# Reading a nanobody interface on an Asgard SCP2 domain

The target is an SCP2 domain-containing protein from the Asgard group, possibly a single domain of it.

Target sequence: MSFKEKLEKTAKKVSMFSNLAGPLIGSILPIANSNVFFNIEDGTGCTMEIRDLNIEIKDGRVEPVSLELSGKETNFLDLINGDRSFASAWVNELVSVKGVKNNLLNALVIGMILSM

Its site combines a largely hydrophobic helical surface, including Phe17, Phe86, Leu108 and Met112, with a polar stretch from Asn81 to Ser85 and the terminal Met116. The binder is a 125-residue nanobody, numbered sequentially along its chain.

Starting nanobody: DVQLVESGGGLVQPGGSLRLSCAASGRTIIGDNMGWFRQAPGKAREFVVAINPFGITRDAVSLEGRFTISRDNAKNTVYLQINSLRPEDTAVYYCASGLPSFAGRIRDEEAYDYWGQGTLVTVSS

This is the structural model for those sequences.
């Protein structure tokens, strides 16, 4: 299963959780509306569109992109399969993050969603 | 006062099935990662299976999918279904809960803040 396909499944589960657990969502996902681009260096990238804690995954880069995560597909798969933490991937430069200066909280929450 | 109380352990025959429960009190678990760990006599405690707030599960590959976690947030309870029991599954099974983190792995004990006292499962040989 590709990273995009796994990300789509995660997005559906997060969106379902947001709809069911509304009062508690702010303690888990304090994330602003945004577009996050996953630059898959050895494949086709995808964009995570976050709107009121509902998440949709689209092919390619869909503007306006506020955060960009870059890495090989296997590195993203290690995150979403739970085999590596986001902090470890970032520190070891297996995944790089552009746009952090203005979006640190969103970057940390996205990393948590990917690797938890 | 946060408590996790495991129940459902006991003596079972090889090839049988068992369902463990973990009732939480003192906090709601809806936003927690919940995990099951086990400790066989004379061995280190090891990861079995976990479930995050979104219902995504992770399991130990060596256990060949015989262990299934589920959660019932309305009852503030998690369950462990153990199928095709083997003598090597004899252990004390611990429930754990912790807040999600970008730095931790759901498979690691360090990701969990609260632990139950455990329930003993004995599989006859």
């Amino acid at each position: 299963m590709s990273f995009k396909e796994k990300l789509e499944k995660t997005a559906k589960k997060v969106s379902m959780f947001s709809n069911l657990a509304g009062p508690l969502i702010g303690s888990i996902l304090p994330i602003a509306n945004s577009n996050v681009f996953f630059n898959i260096e050895d494949g086709t990238g995808c964009t995570m569109e976050i709107r009121d804690l509902n998440i949709e995954i689209k092919d390619g880069r869909v503007e306006p992109v506020s955060l960009e995560l870059s890495g090989k597909e296997t590195n993203f798969l290690d995150l979403i399969n739970g085999d590596r933490s986001f902090a470890s991937a970032w520190v070891n430069e297996l995944v790089s993050v552009k746009g952090v200066k203005n979006n640190l909280l969103n970057a940390l929450v996205i990393g948590m969603i990917l690797s938890m | 006062d946060v408590q996790l109380v495991e129940s459902g352990g006991g003596l079972v025959q090889p090839g049988g099935s068992l369902r463990l429960s973990c009732a939480a009190s003192g906090r709601t678990i809806i936003g927690d990662n919940m995990g099951w760990f086990r400790q066989a006599p004379g061995k280190a405690r090891e990861f079995v299976v976990a479930i995050n707030p979104f219902g995504i599960t992770r399991d130990a590959v060596s256990l060949e999918g015989r262990f299934t976690i589920s959660r019932d947030n309305a009852k503030n309870t998690v369950y462990l279904q153990i199928n095709s029991l083997r003598p090597e599954d004899t252990a004390v099974y611990y429930c754990a809960s912790g807040l999600p983190s970008f730095a931790g792995r759901i498979r690691d004990e360090e990701a969990y803040d609260y632990w139950g006292q455990g329930t003993l499962v004995t599989v006859s040989s």

Nothing here rests on measurement; all structures and outcomes are computed. Each trial alters the best design so far, called the incumbent, and is judged against it.

## Trial 1: Arg107Tyr

Problem: What is the predicted effect of Arg107Tyr, in CDR3, on binding?

Solution: Negative. The binder's Arg107 forms a salt bridge with the target's Asp83, whereas the variant cannot be placed on the target reliably. Tyrosine has no positive charge, so losing that pairing is the likely cause. Arginine stays.

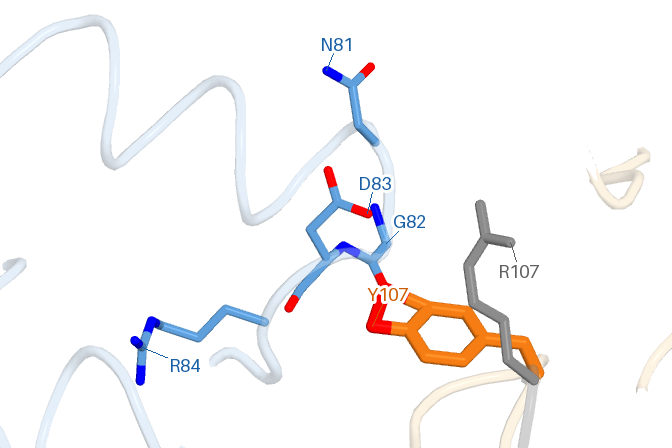
Arg107Tyr near the target's Asp83, with the old side chain gray, the new one orange and target residues blue. In every panel, a dashed line is a polar contact in that particular model; the text goes by what most predictions agree on, which may be fewer bonds.

## Trial 2: Phe102Arg

Problem: Might Phe102Arg, in CDR3, be expected to bind more poorly?

Solution: Yes, poorer binding is expected. The binder's Phe102 rests against the target's Phe86, Ala87, Leu108 and Met112, and its backbone hydrogen-bonds to those of Phe86 and Ala87. The variant's pose is uncertain, but a charged group probably suits this oily patch badly. The incumbent stands.

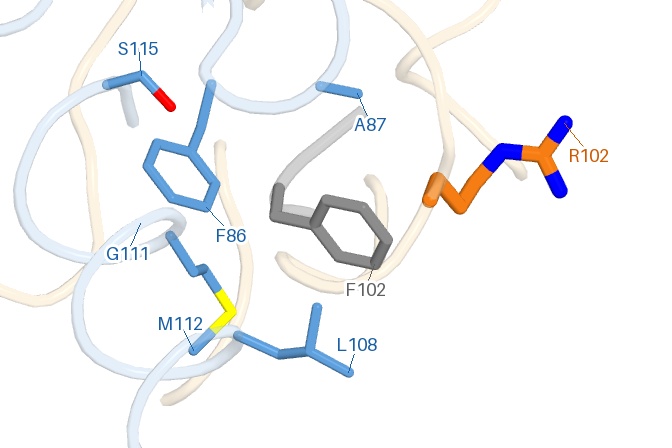
Phe102Arg laid onto the earlier design's pose, beside the target's Phe86, Leu108 and Met112.

## Trial 3: Gly104Val

Problem: Does modelled binding survive Gly104Val, in CDR3, intact?

Solution: Yes, and it improves. Glycine and valine both only graze the target's Ser85, so contacts do not explain the gain. Valine may restrict the loop to a useful shape. This variant becomes the incumbent.

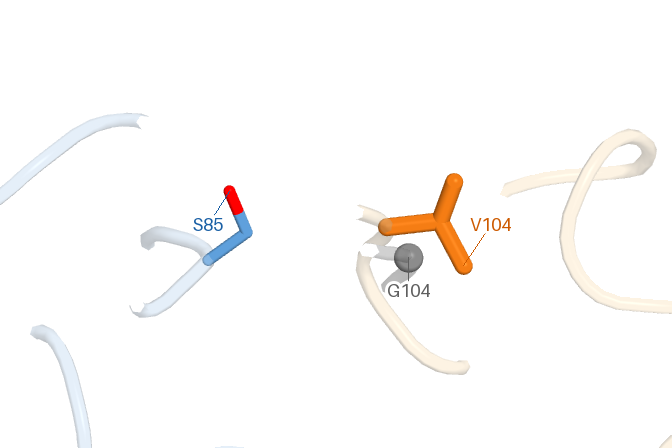
Gly104Val beside the target's Ser85.

## Trial 4: Phe102Val

Problem: What does Phe102Val do to predicted binding?

Solution: It weakens it greatly, and no dependable pose emerges. Valine is hydrophobic, but presumably too short to cover the target's Phe86, Leu108 and Met112 as the ring does. Phenylalanine stays.

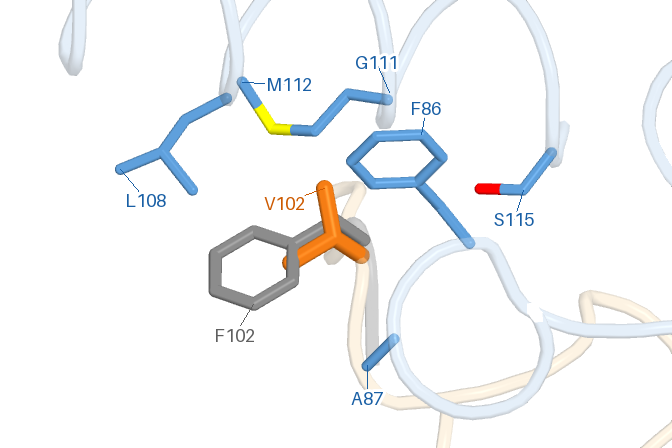
Phe102Val with the target's Phe86, Ala87, Leu108 and Met112.

## Trial 5: Arg105Thr

Problem: Should we expect Arg105Thr, in CDR3, to bind more poorly?

Solution: No; it should bind better. The binder's Arg105 lies against the target's Asp83 and Arg84, while threonine nestles against Gly82, Arg84 and Ser85. The binder's Phe54 also picks up contact with the target's Lys13. A compact, neutral side chain may fit this loop better and avoid repulsion from Arg84. Thr105 joins the incumbent.

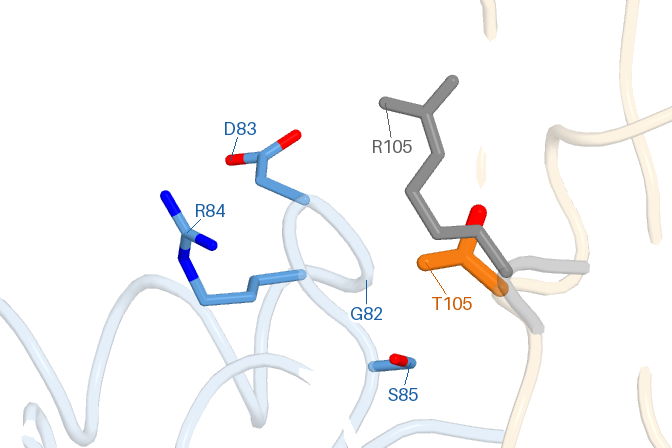
Arg105Thr along the target's Gly82, Asp83, Arg84 and Ser85.

## Trial 6: Ala103Gly

Problem: Does computed binding come through Ala103Gly, in CDR3, intact?

Solution: No, it weakens sharply. The backbone of the binder's Ala103 hydrogen-bonds to the target's Ser85; glycine merely brushes Ser85 and Ala87. Elsewhere, the binder's Pro53 reaches the target's Phe17, while its Arg58 leaves Gly82. Glycine has the same backbone atoms, so its flexibility may be what costs the bond. The substitution is dropped.

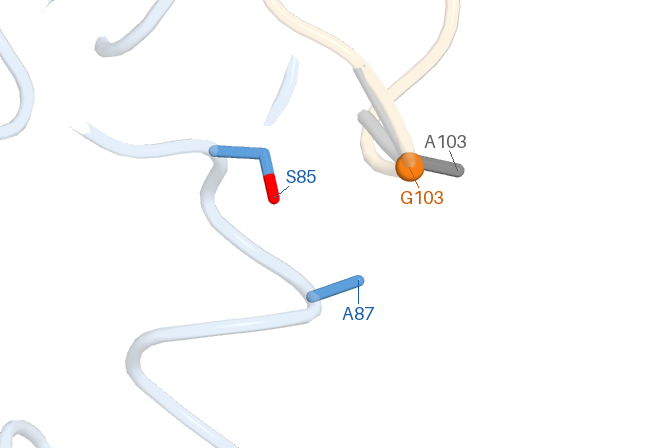
Ala103Gly beside the target's Ser85 and Ala87.

## Trial 7: Arg58Ile

Problem: What is the predicted effect of Arg58Ile, in CDR2, on binding?

Solution: Neutral. The binder's Arg58 hydrogen-bonds to the target backbone at Ile80, Asn81 and Met116; isoleucine simply leans on Asn81 and Met116. Contacts around Met116 are rearranged: the binder's Asn52 loses its hydrogen bond and Pro53 and Phe54 lose their packing, but Ile56 makes contact and Ile106 gains a backbone bond. Gains and losses may cancel. The incumbent keeps arginine.

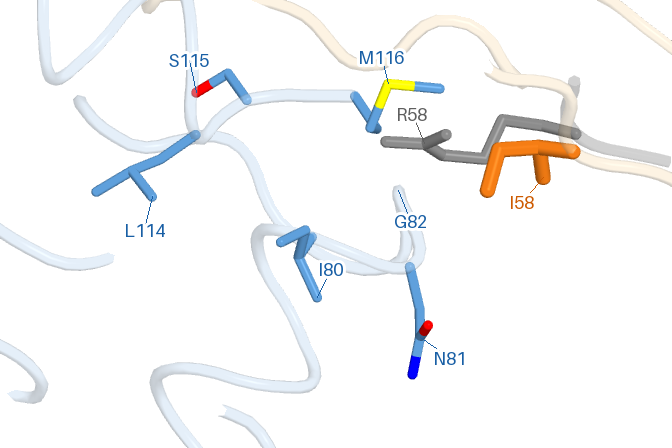
Arg58Ile near the target's Ile80, Asn81 and Met116.

## Trial 8: Pro100Arg/Phe102Leu

Problem: Is the CDR3 variant Pro100Arg/Phe102Leu expected to bind more poorly?

Solution: Yes, much poorer binding is expected, and its placement is unreliable. The binder's Pro100 sits on the target's Met112 and Met116, next to the patch under Phe102. Adding charge and removing the aromatic ring could each hurt on this nonpolar surface, but their effects cannot be separated. Neither is kept.

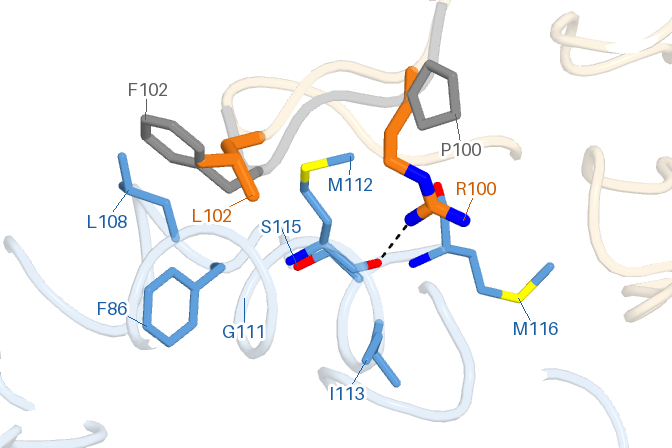
Pro100Arg/Phe102Leu with the target's Phe86, Leu108, Met112 and Met116.

## Trial 9: Arg58His

Problem: Does predicted binding survive Arg58His intact?

Solution: Yes, and it improves. Histidine retains hydrogen bonds to the target backbone at Asn81 and Met116, giving up the bond to Ile80 and the contact with Gly82. The binder's Arg107 now touches Gly82. A compact polar ring may serve this spot with less flexibility to lose than arginine. His58 is carried forward.

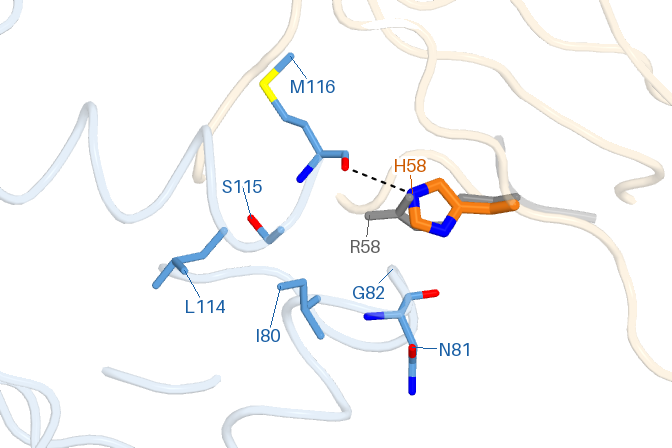
Arg58His near the target's Asn81, Gly82 and Met116.

## Trial 10: Phe102Lys

Problem: What is the modelled effect of Phe102Lys on binding?

Solution: Strongly negative, again without a trustworthy pose. Lysine offers a flexible chain and a charge where phenylalanine presents a broad face to the target's Phe86, Leu108 and Met112. Together, the variants here suggest a need for both bulk and hydrophobicity. Phe102 remains.

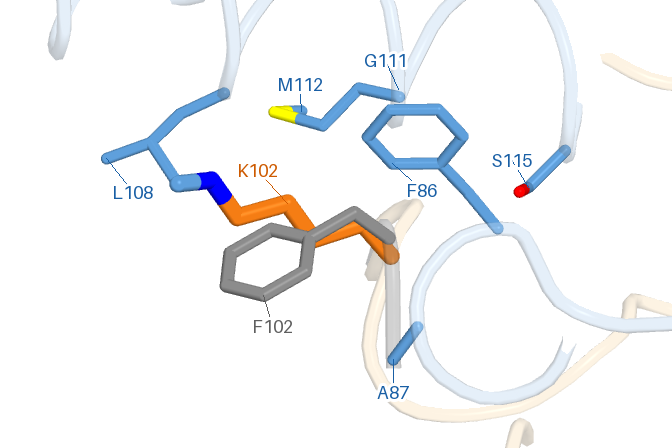
Phe102Lys with the target's Phe86, Leu108 and Met112.

## Trial 11: His58Tyr/Thr105Ser

Problem: Might His58Tyr/Thr105Ser be expected to bind more poorly?

Solution: Yes, far more poorly, by prediction. Tyrosine lies against the target's Asn81, Gly82 and Met116 without histidine's hydrogen bonds. The binder's Asn52 also loses its bond to Met116, though Ile106 gains contact there. Serine preserves the bond that Thr105 makes to the target's Gly82 backbone in this incumbent.

The lost bonds make tyrosine a suspect, but isoleucine loses similar bonds without a predicted penalty, and serine is not tested alone. Both substitutions are dropped.

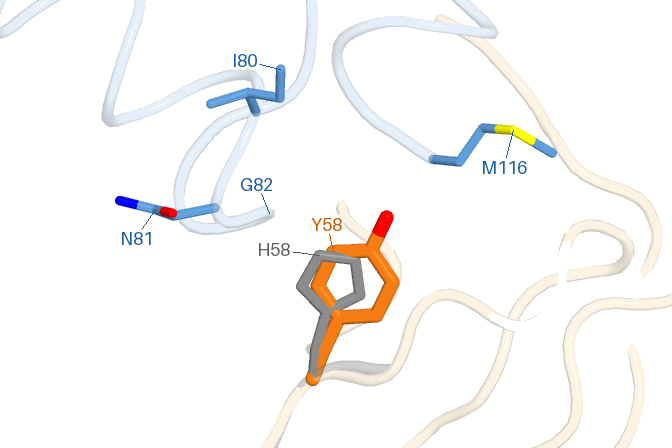
His58Tyr near the target's Asn81, Gly82 and Met116.

## Trial 12: Gly31Leu

Problem: Does computed binding hold up under Gly31Leu, in CDR1?

Solution: Yes, it is about unchanged. The binder's Gly31 has no lasting contact with the target, whereas leucine reaches Phe17 and Ile28. The chemistry matches, yet added contact need not mean added predicted affinity. The incumbent keeps glycine.

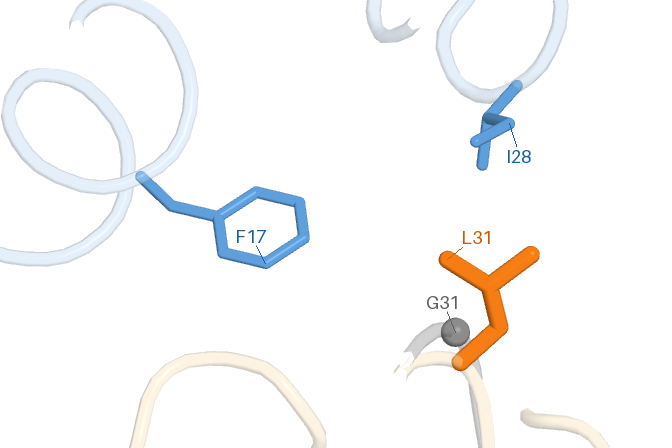
Gly31Leu beside the target's Phe17 and Ile28.

## Trial 13: Leu99Arg/Ala103Leu

Problem: What is the predicted effect of Leu99Arg/Ala103Leu, in CDR3, on binding?

Solution: Positive. Neither residue at binder position 99 engages the target consistently, and Leu103 keeps alanine's backbone bond to the target's Ser85. The binder's Phe102 stops packing against the target's Ala87, and its Arg107 against Gly82. These contacts do not account for the gain, and neither substitution can be credited alone. Both enter the incumbent.

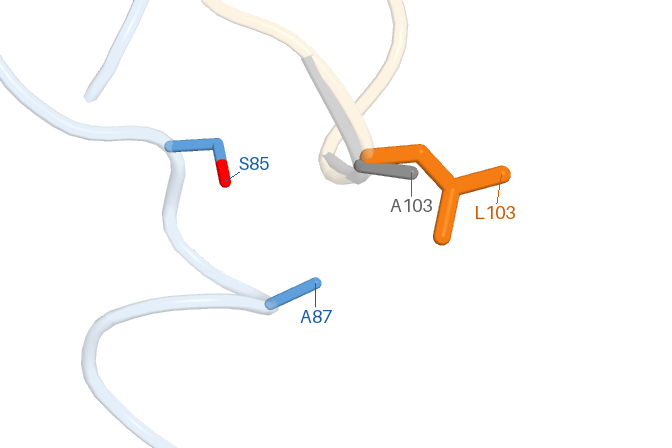
Ala103Leu beside the target's Ser85 and Ala87.

## Trial 14: Pro53Gln

Problem: Would Pro53Gln, in CDR2, be expected to bind more poorly?

Solution: Yes, weaker binding is expected. The binder's Pro53 touches the target's Phe17 and Met116; glutamine keeps only Met116, although the binder's Thr105 gains contact with the target's Arg84 and Ser85. A rigid, nonpolar ring probably suits Phe17 better than a flexible amide. Proline stays.

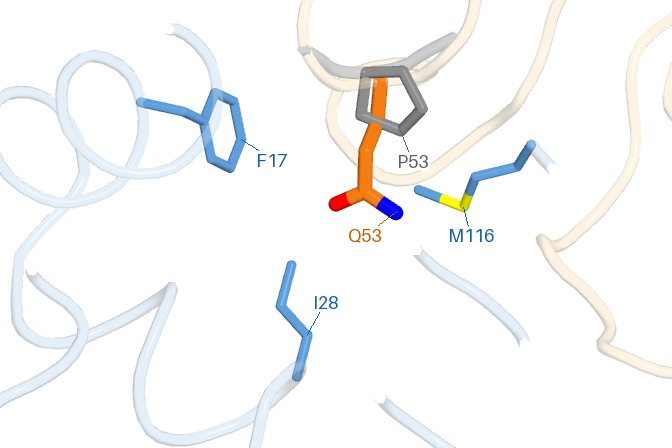
Pro53Gln near the target's Phe17, Ile28 and Met116.

## Trial 15: Pro100Ser

Problem: Does modelled binding survive Pro100Ser intact?

Solution: No, it weakens greatly. Serine still touches the target's Met112 and Met116, but the binder's Phe102 loses Met112 and regains Ala87. New contacts from the binder's His58 to Met116 and Thr105 to Gly82 do not compensate. Proline may both suit the methionines and brace the loop that positions Phe102. The incumbent stands.

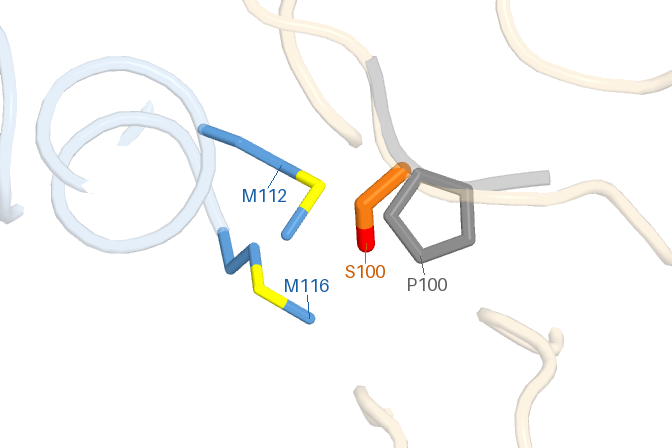
Pro100Ser against the target's Met112 and Met116.

## Trial 16: Gly31Ser

Problem: What does Gly31Ser do to predicted binding?

Solution: Little. The binder's Gly31 just skims the target's Ile28, serine packs against it, and the binder's Arg107 regains contact with the target's Gly82. With leucine also neutral, position 31 seems to be a tolerant edge of the interface. Glycine stays.

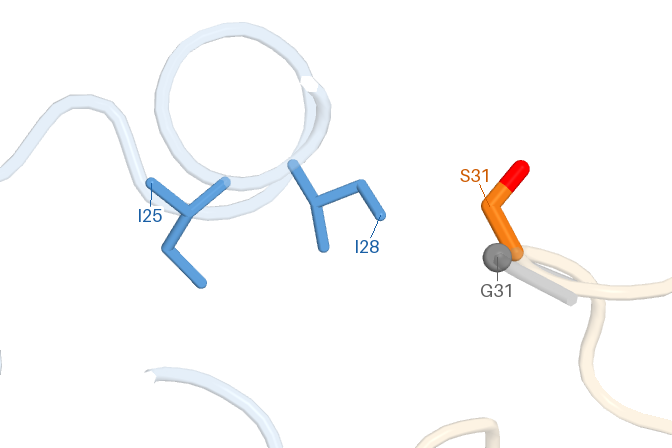
Gly31Ser beside the target's Ile25 and Ile28.

## What this target wants from a binder

The best design is the incumbent from trial 13, carrying Arg58His/Leu99Arg/Ala103Leu/Gly104Val/Arg105Thr. It is predicted to bind far better than the starting nanobody, with a confidently modelled interface.

Final nanobody: DVQLVESGGGLVQPGGSLRLSCAASGRTIIGDNMGWFRQAPGKAREFVVAINPFGITHDAVSLEGRFTISRDNAKNTVYLQINSLRPEDTAVYYCASGRPSFLVTIRDEEAYDYWGQGTLVTVSS

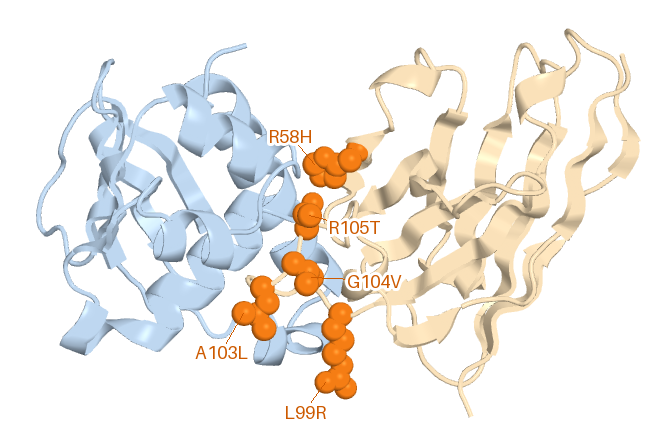
The final complex, with the target pale blue, the binder pale orange and side chains that differ from the start as orange spheres.

On the hydrophobic surface, the predictions favor a large aromatic residue at binder position 102, covering the target's Phe86, Leu108 and Met112 while pairing backbones with Phe86 and Ala87. They favor proline at 100, against Met112 and Met116, and at 53, against Phe17 and Met116. The binder's Ile30, Phe54 and Ile56 extend the packing across the target's Thr10 to Phe17, and its Asn52 bonds to the Met116 backbone, though none of these is varied.

Along the polar stretch, the predictions favor histidine at binder position 58 for the target backbone at Asn81 and Met116, compact threonine at 105 for Gly82, and positively charged arginine at 107 for Asp83. They prefer valine to glycine at 104, and support Leu103, with its backbone bond to Ser85, in combination with Arg99. Position 31 appears to offer little.

The predictions argue against charged or small side chains at binder position 102, polar replacements for either proline, glycine at 103, tyrosine at 107, and the pairing of Tyr58 with Ser105.